Student: The target is an anti-sigma factor from Myxococcota.

Target sequence: MKTIRHSLLAAALFALVGCGGSSYHLLGRGQAAGTDAQLQVASVAGDNRRVDLDVQHLPPPNRLGAGFETYHVWIAPAGGTPVLAGRLHYDADDRRGRLTTITPHDNFRIMVTPEPRGSSYPTGQVVLEHYVGG

Starting nanobody sequence: EVQLVESGGGLVQPGGSLRLSCAASGYTVEDYVTGWYRQAPGKGREFVAAIYPAGATLYADSVKGRFTISRDNSKNTVYLQMNSLRAEDTAVYYCAAATHERGVKFYWGQGTQVTVSS

A model of the two together, with the target as the first chain:
């Protein structure tokens, strides 16, 4: 009977389920083909989730269109309107963008678009997209 | 290092108002999400409000229409204006921020007590 030794398996199952977070690898699309992103989603107090996005091999925004100055990160609940969750903090030398933000949603779509700095809604083509489901 | 210092708590009668302040250092409030959470006696911490880099705001259902989150970027400070206070608003209020300035972390202030009683 191997169930006693599988206290470690029960702990491993809790580690897989009970870590309070998920990690995803996203691939760039369209004009950002070749871009890679790591998306981490972890539970925090108050039934919120911390969302950390780390994007590599990301071209400067102005190469995706005239007037694009930054990348915006949008979060939308299922059937809902995108909210600007933040701008990527872009390092042109490394072609790397980072953002850490919060969402109250268990299920949401995250999207990244190149934008004019002041845009409050998506105008550029989606270069990264992922659905996070509970 | 990130520090969040809350102030403005106190004792107030039902229907009254308070304004909480969160002075932030170690990050720029315009660049990251800053929010308010609260913990009532015998309960876990619950979300109250957050303000996003572009100025969008988010509220818990229990405070919508009564509380307003705002910020002053020149002072690197976030505010919570609390109106029409009720006994169930009694709690320690915590400022919190999610930032990657020193690794991916969620930071808390020490809290400020708000007590609503007759």
């Amino acid at each position: 009977m191997k169930t006693i030794r599988h206290s470690l398996l029960a702990a491993a199952l809790f580690a897989l389920v009970g870590c309070g977070g998920s990690s995803y690898h996203l691939l760039g699309r369209g004009q950002a083909a070749g871009t890679d992103a790591q998306l981490q989603v972890a539970s925090v107090a108050g039934d919120n989730r911390r969302v950390d996005l780390d994007v590599q091999h990301l071209p400067p925004p102005n190469r995706l269109g005239a007037g694009f100055e930054t990348y915006h990160v949008w979060i939308a609940p299922a059937g809902g309107t995108p909210v600007l969750a933040g701008r990527l903090h872009y390092d042109a030398d490394d072609r790397r963008g980072r953002l850490t933000t919060i969402t109250p949603h268990d299920n949401f779509r995250i999207m990244v678009t190149p934008e004019p700095r002041g845009s409050s809604y998506p105008t550029g083509q989606v270069v990264l997209e992922h659905y996070v489901g509970g | 290092e990130v520090q969040l210092v809350e102030s403005g708590g106190g004792l107030v009668q039902p229907g009254g108002s308070l304004r909480l302040s969160c002075a932030a250092s170690g990050y720029t409030v315009e660049d990251y999400v800053t929010g308010w959470y609260r913990q009532a006696p015998g309960k876990g911490r619950e979300f109250v409000a957050a303000i996003y880099p572009a100025g969008a705001t988010l509220y818990a259902d229990s405070v919508k229409g009564r509380f307003t989150i705002s910020r002053d970027n020149s002072k690197n400070t976030v505010y919570l204006q609390m109106n029409s206070l009720r006994a169930e608003d009694t709690a320690v209020y915590y400022c919190a921020a999610a930032t990657h300035e020193r690794g991916v972390k969620f930071y808390w202030g020490q809290g400020t007590q708000v007590t609503v009683s007759s």

All structures and binding effects discussed here are computed predictions, not measurements.

What does H100N, in the binder's CDR3, do?

Tutor: Predicted binding is essentially unchanged. H100 rests against the target's H89, R98, L99 and T100, and hydrogen bonds to T100 through both its side chain and backbone. The smaller asparagine keeps only the packing against L99. The contacts don't explain why that costs so little. The starting design remains the running best.

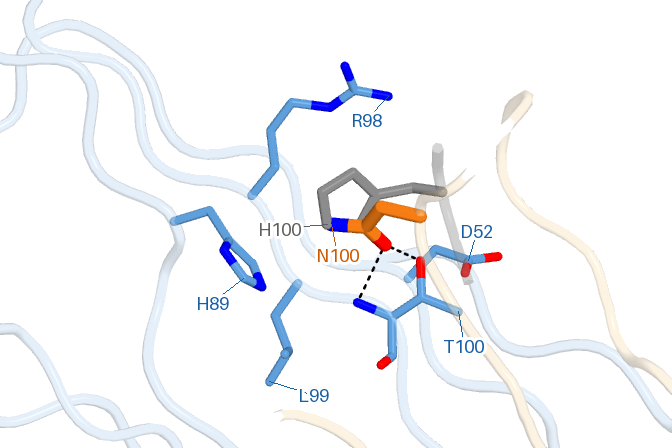
H100N near target D52, H89, R98, L99 and T100, with the old side chain gray, the new one orange and target residues blue. Dashes in these pictures mark polar contacts in a single prediction; a bond that most other predictions lack is treated as absent in the text.

Student: What about A98H, in the same loop?

Tutor: That gives a predicted loss. A98 sits against the target's I102, and with histidine the binder has no reliable placement. A methyl group probably fits where a ring is crowded, so alanine stays.

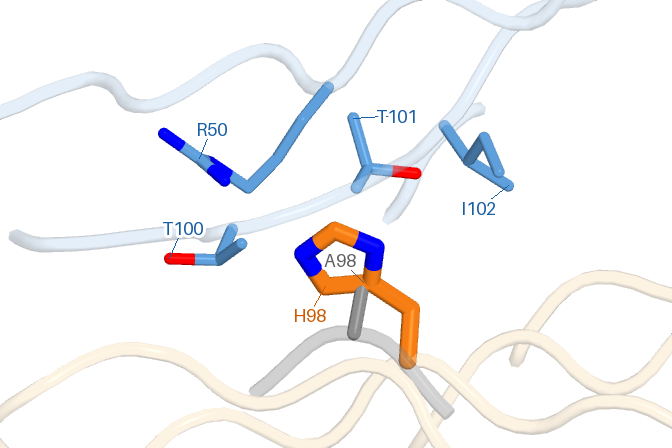
A98H beside target R50, T100, T101 and I102.

Student: And D31S in CDR1 together with V104Q in CDR3?

Tutor: The predicted loss is large, and neither is kept. D31 only grazes the target's H89, while V104 lies against its R50 and D52. The variant's position is too uncertain to describe new contacts. The longer, polar glutamine may fit poorly, but this step cannot separate the substitutions.

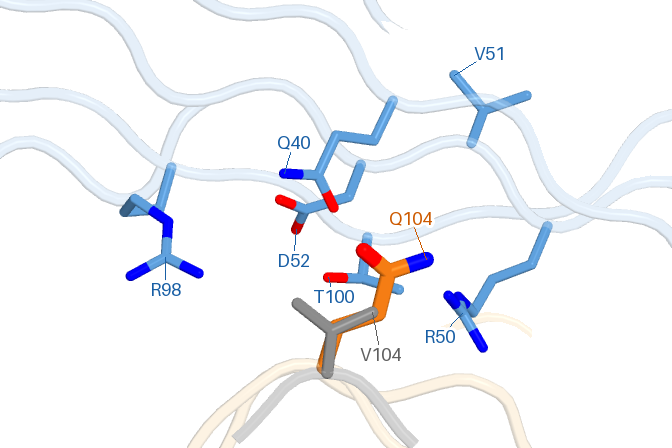
V104Q laid onto the earlier pose, near target R50, D52, R98 and T100.

Student: Suppose D31N is paired with P53I, in CDR2?

Tutor: This pair is dropped with a large predicted loss. D31 has just its light touch on target H89, and P53 nestles against target G86. No dependable complex emerges afterward. Glycine leaves the target's backbone exposed, which may suit compact proline better than branched isoleucine, though D31N could contribute.

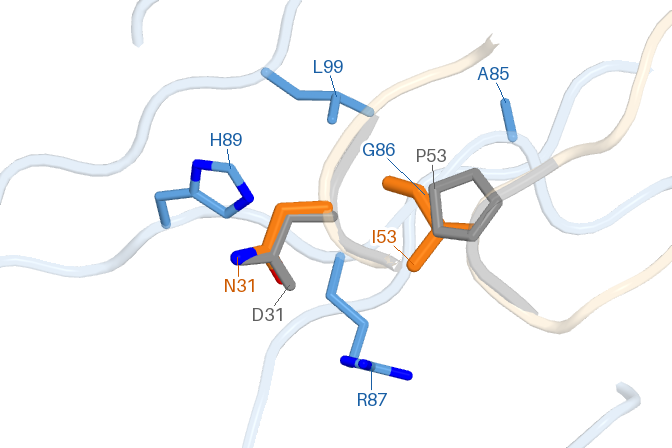
P53I and D31N laid onto the earlier pose, near target A85, G86, R87 and H89.

Student: How do Y52K in CDR2 and F106W in CDR3 fare?

Tutor: They bring a large predicted loss. Y52 covers the target's A85 and hydrogen bonds to its I102 backbone, while F106 meets target V44 and I102. The variant cannot be placed with confidence. Lysine brings charge to a nonpolar patch and tryptophan needs extra room, so either could be responsible. The starting design stands.

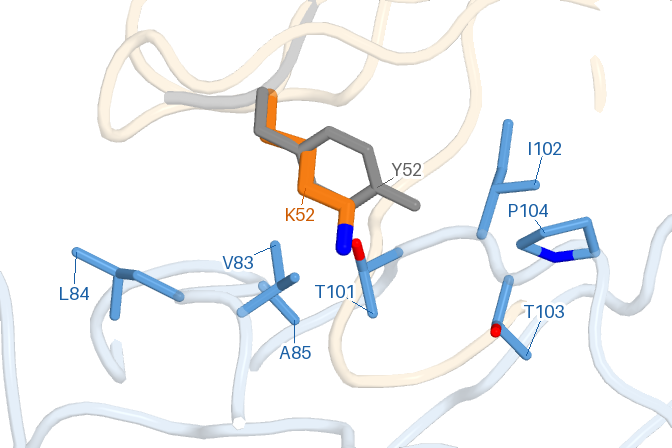
Y52K laid onto the earlier pose, near target V83, L84, A85 and I102.

Student: What happens when A54G, in CDR2, accompanies H100N?

Tutor: There is a predicted gain, making this the running best. Without its methyl, position 54 only brushes target L84, and N100 trades histidine's packing and hydrogen bonds for light contact with target R98, L99 and T100. Elsewhere, binder D31 gains a salt bridge to target R117, Y32 reaches target L99, and A98 meets target T100. Smaller side chains may let the loops settle differently. Since H100N alone is neutral, the benefit seems to come from A54G or the combination.

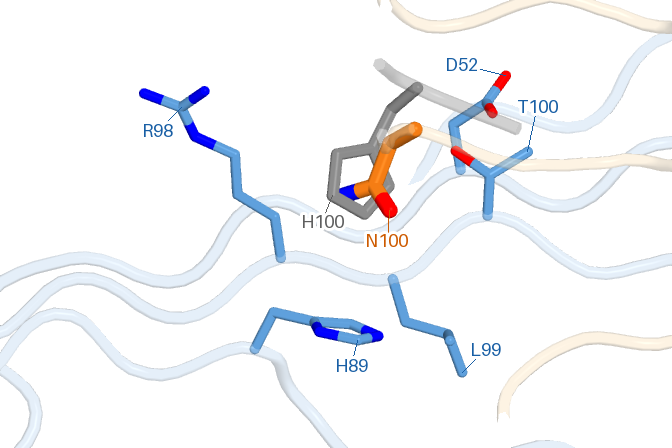
H100N with target D52, H89, R98, L99 and T100.

Student: From there, what do E30W in CDR1 and P53M do?

Tutor: A large predicted loss rules them out. E30 lightly touches target R87, and P53 fits along target L84, A85 and G86. The new side chains have no trustworthy arrangement. Removing a negative charge near arginine could hurt, as could exchanging rigid proline for a long, flexible chain.

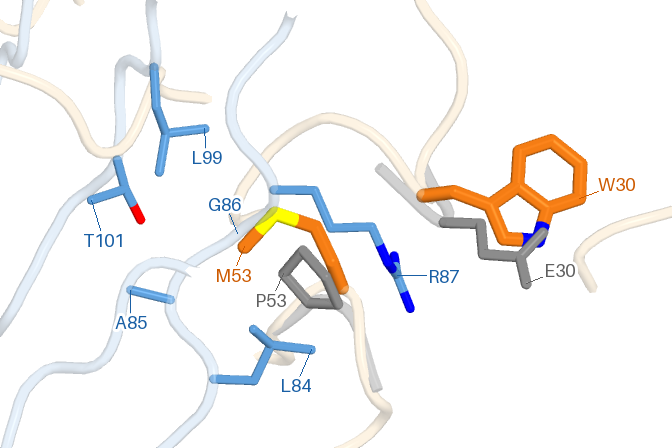
P53M and E30W laid onto the earlier pose, near target L84, A85, G86 and R87.

Student: And A98W with V104Y, both in CDR3?

Tutor: The result is a large predicted loss, so both are discarded. A98 lies against target T100 and T101, and V104 against target D52. With the aromatic replacements, the binding position is unresolved. There is plausibly too little room over these strands for so much bulk.

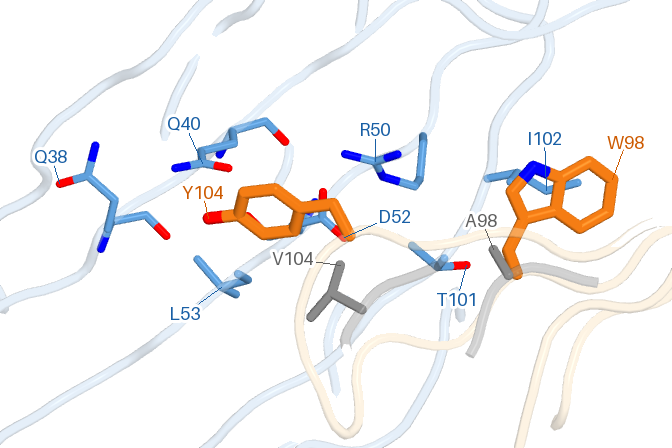
V104Y and A98W laid onto the earlier pose, near target R50, D52, T101 and I102.

Student: What comes of V29F, in CDR1?

Tutor: It yields a large predicted gain and joins the running best. Neither valine nor phenylalanine makes lasting contact with the target, but their neighbors change. The binder's E30 backbone now hydrogen bonds to target R87, while D31 lies against R87 and bonds to it backbone to backbone. In the binder's framework, Y37 and F47 give up interactions with target N48, and R45 loses a backbone hydrogen bond to target G46. Phenylalanine may act indirectly, reshaping CDR1 so that it meets the target's strand better.

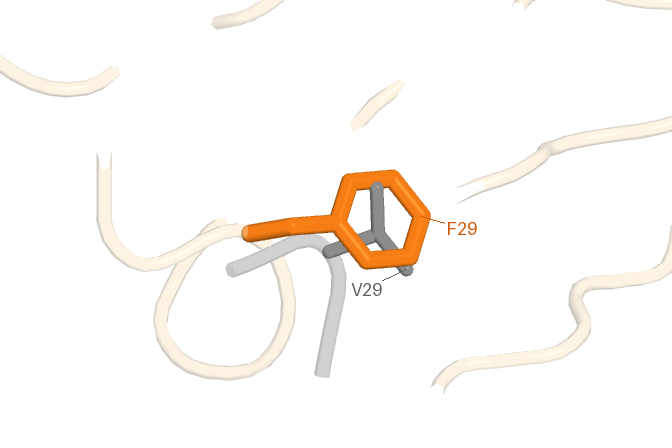
V29F, with the old binder laid onto the new pose and no target residue close enough to draw.

Student: How about Y52E?

Tutor: This time the model gives a large predicted loss. Y52 spreads over target V83, A85 and I102 and hydrogen bonds to the I102 backbone. Glutamate leaves no convincing bound arrangement, probably because it replaces a broad ring with a charge on a hydrophobic surface. Tyrosine stays.

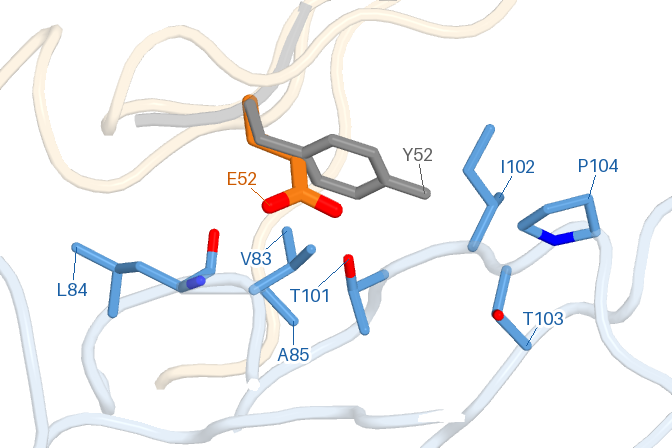
Y52E laid onto the earlier pose, near target V83, A85 and I102.

Student: And next door, P53Q?

Tutor: It causes a large predicted loss. Proline spans target L84, A85 and G86, whereas glutamine touches only G86 and the binder sits differently. This isolates position 53 and suggests that its compact, rigid ring matters, consistent with the pairs containing isoleucine and methionine. Proline is retained.

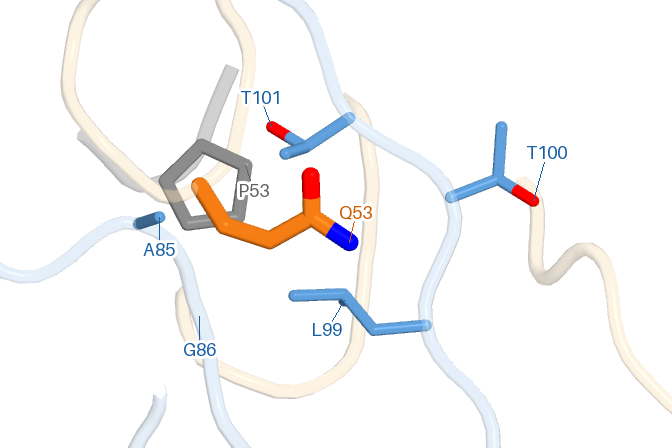
P53Q near target A85, G86, L99 and T101, with the old binder laid onto the new pose.

Student: What does V33A do in CDR1?

Tutor: Predicted binding holds about level. Valine presses against target T101 and I102, while alanine merely skims target A85 and T101. That packing appears dispensable, but trimming it offers no advantage, so the running best keeps valine.

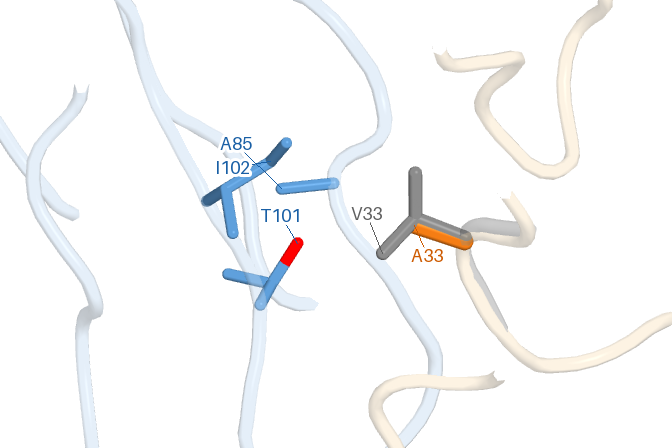
V33A beside target A85, T101 and I102.

Student: What if Y32D in CDR1 comes with A98T?

Tutor: Together they produce a large predicted loss and are set aside. Y32 leans on target L99, and A98 on target T100. The variant's contacts cannot be read reliably. Aspartate is a poor partner for leucine, and branched threonine may crowd alanine's space, but their shares are unknown.

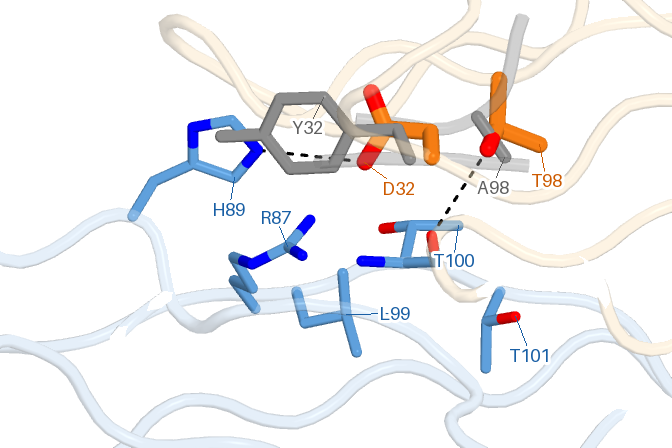
Y32D and A98T near target H89, L99, T100 and T101.

Student: And D31S with Y32H?

Tutor: A predicted loss follows, leaving the running best as it is. Serine preserves the backbone hydrogen bond and packing with target R87, but lacks aspartate's salt bridges to target R87 and R117. Histidine only brushes target L99 and T100, where tyrosine packs against L99. Both the missing charge and the looser fit could matter.

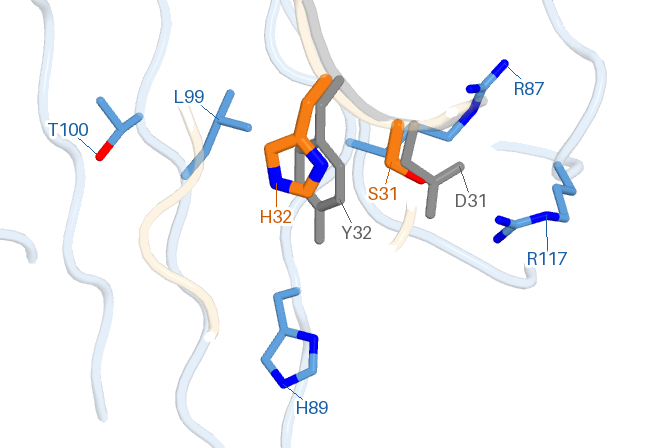
D31S and Y32H near target R87, L99, T100 and R117.

Student: How does Y32N do alongside Y52I?

Tutor: The pair shows a predicted loss and is not carried forward. N32 exchanges packing on target L99 for a hydrogen bond to target H89. I52 still meets target I102, but loses the backbone bond and the reach to V83 and A85. The binder shifts, with D31 moving to target H89 and V33 reaching target F14, while E30 and D31 lose their backbone bonds to target R87. The new contacts apparently cannot replace the old ones.

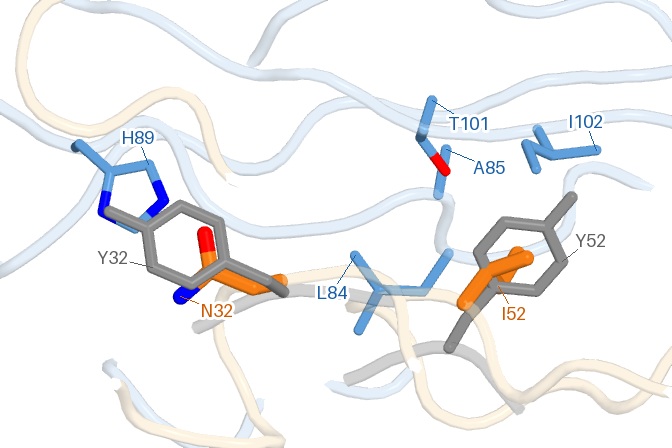
Y52I and Y32N near target A85, H89 and I102, with the old binder laid onto the new pose.

Student: What about T99V and K105G, in CDR3?

Tutor: They make no appreciable difference to predicted binding, and neither is adopted here. T99 grazes target L99 and T100, and valine has no persistent contact. K105 packs against target D52 and forms a salt bridge with it, but also sits near the positive target R50. Glycine just skims target R50 and T100. Losing an attraction and a repulsion together may roughly cancel.

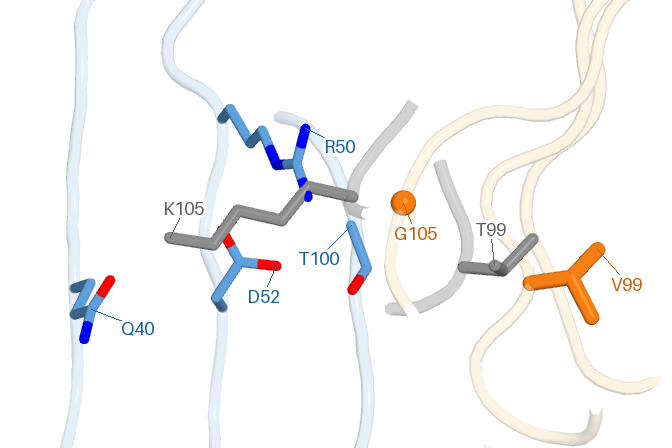
K105G and T99V near target Q40, R50, D52 and T100.

Student: And A50P with L58I, in CDR2?

Tutor: That step ends in a predicted loss, so both are left behind. Proline loses alanine's faint contact with target I102, while isoleucine keeps leucine's contact with target P104 and adds H105. The framework regains bonds to target N48 and G46, but CDR3 loses the N100 hydrogen bond to target T100, E101 packing on target H89, and F106 packing on target R50. Proline might distort the backbone here, though its effect is not isolated.

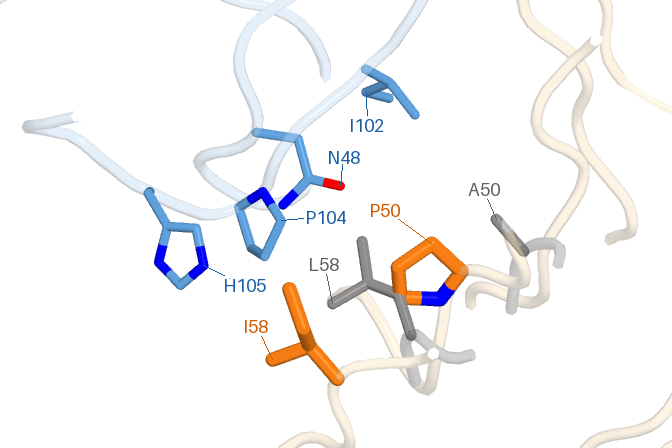
L58I and A50P near target N48, I102, P104 and H105.

Student: What does L58F do together with T99V?

Tutor: They deliver a predicted gain, and both are kept. Leucine meets only target P104, whereas phenylalanine's broad ring covers I102, T103 and P104. V99 gives up threonine's light contacts. Binder F47 gains packing on target G46, Y52 reaches target L84, and the E101 backbone bonds to target R98. Binder K105 leaves both target D52 and R50. The wider packing is a plausible cause, but neither substitution is tested alone.

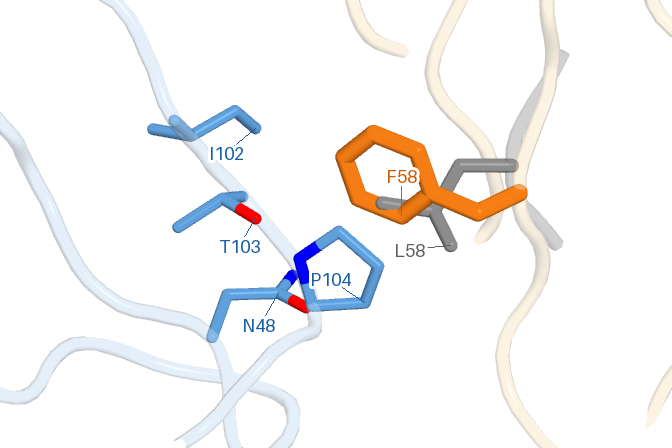
L58F beside target N48, I102, T103 and P104.

Student: Which design is best overall?

Tutor: The one carrying V29F, A54G, L58F, T99V and H100N. It has a large predicted gain over the start and a confidently modelled interface.

Final sequence: EVQLVESGGGLVQPGGSLRLSCAASGYTFEDYVTGWYRQAPGKGREFVAAIYPGGATFYADSVKGRFTISRDNSKNTVYLQMNSLRAEDTAVYYCAAAVNERGVKFYWGQGTQVTVSS

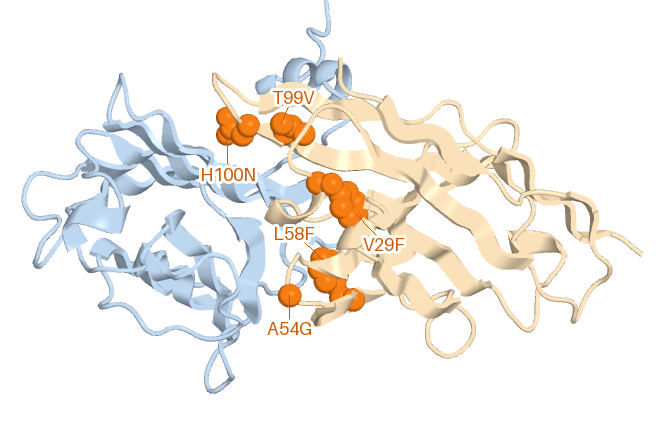
The whole final complex, with the target pale blue, the binder pale orange and side chains that differ from the start as orange spheres.

Student: So what does this target want from a binder?

Tutor: The predictions favor a CDR2 that covers the target's nonpolar surface. That means tyrosine at 52 over target V83 to A85, bonding to the I102 backbone, and compact proline at 53 along target L84 to G86. Glycine at 54 and an aromatic ring at 58, over target I102 to P104, each belong to a favored pair.

In CDR1, they favor an acidic residue at 31 facing target R87 and R117, backbone bonds to R87, tyrosine at 32 against target L99, and phenylalanine at 29, apparently as indirect support. In CDR3, they favor a small residue at 98 beside target T100, while position 100 accepts histidine or asparagine. Binder positions 33, 99 and 105 also tolerate the changes tried.

They argue against charge at binder position 52, replacing proline at 53 and adding bulk at 98. Less certainly, because the evidence comes from paired substitutions, they also discourage removing the charge at 31 or the tyrosine at 32, and enlarging valine at 104.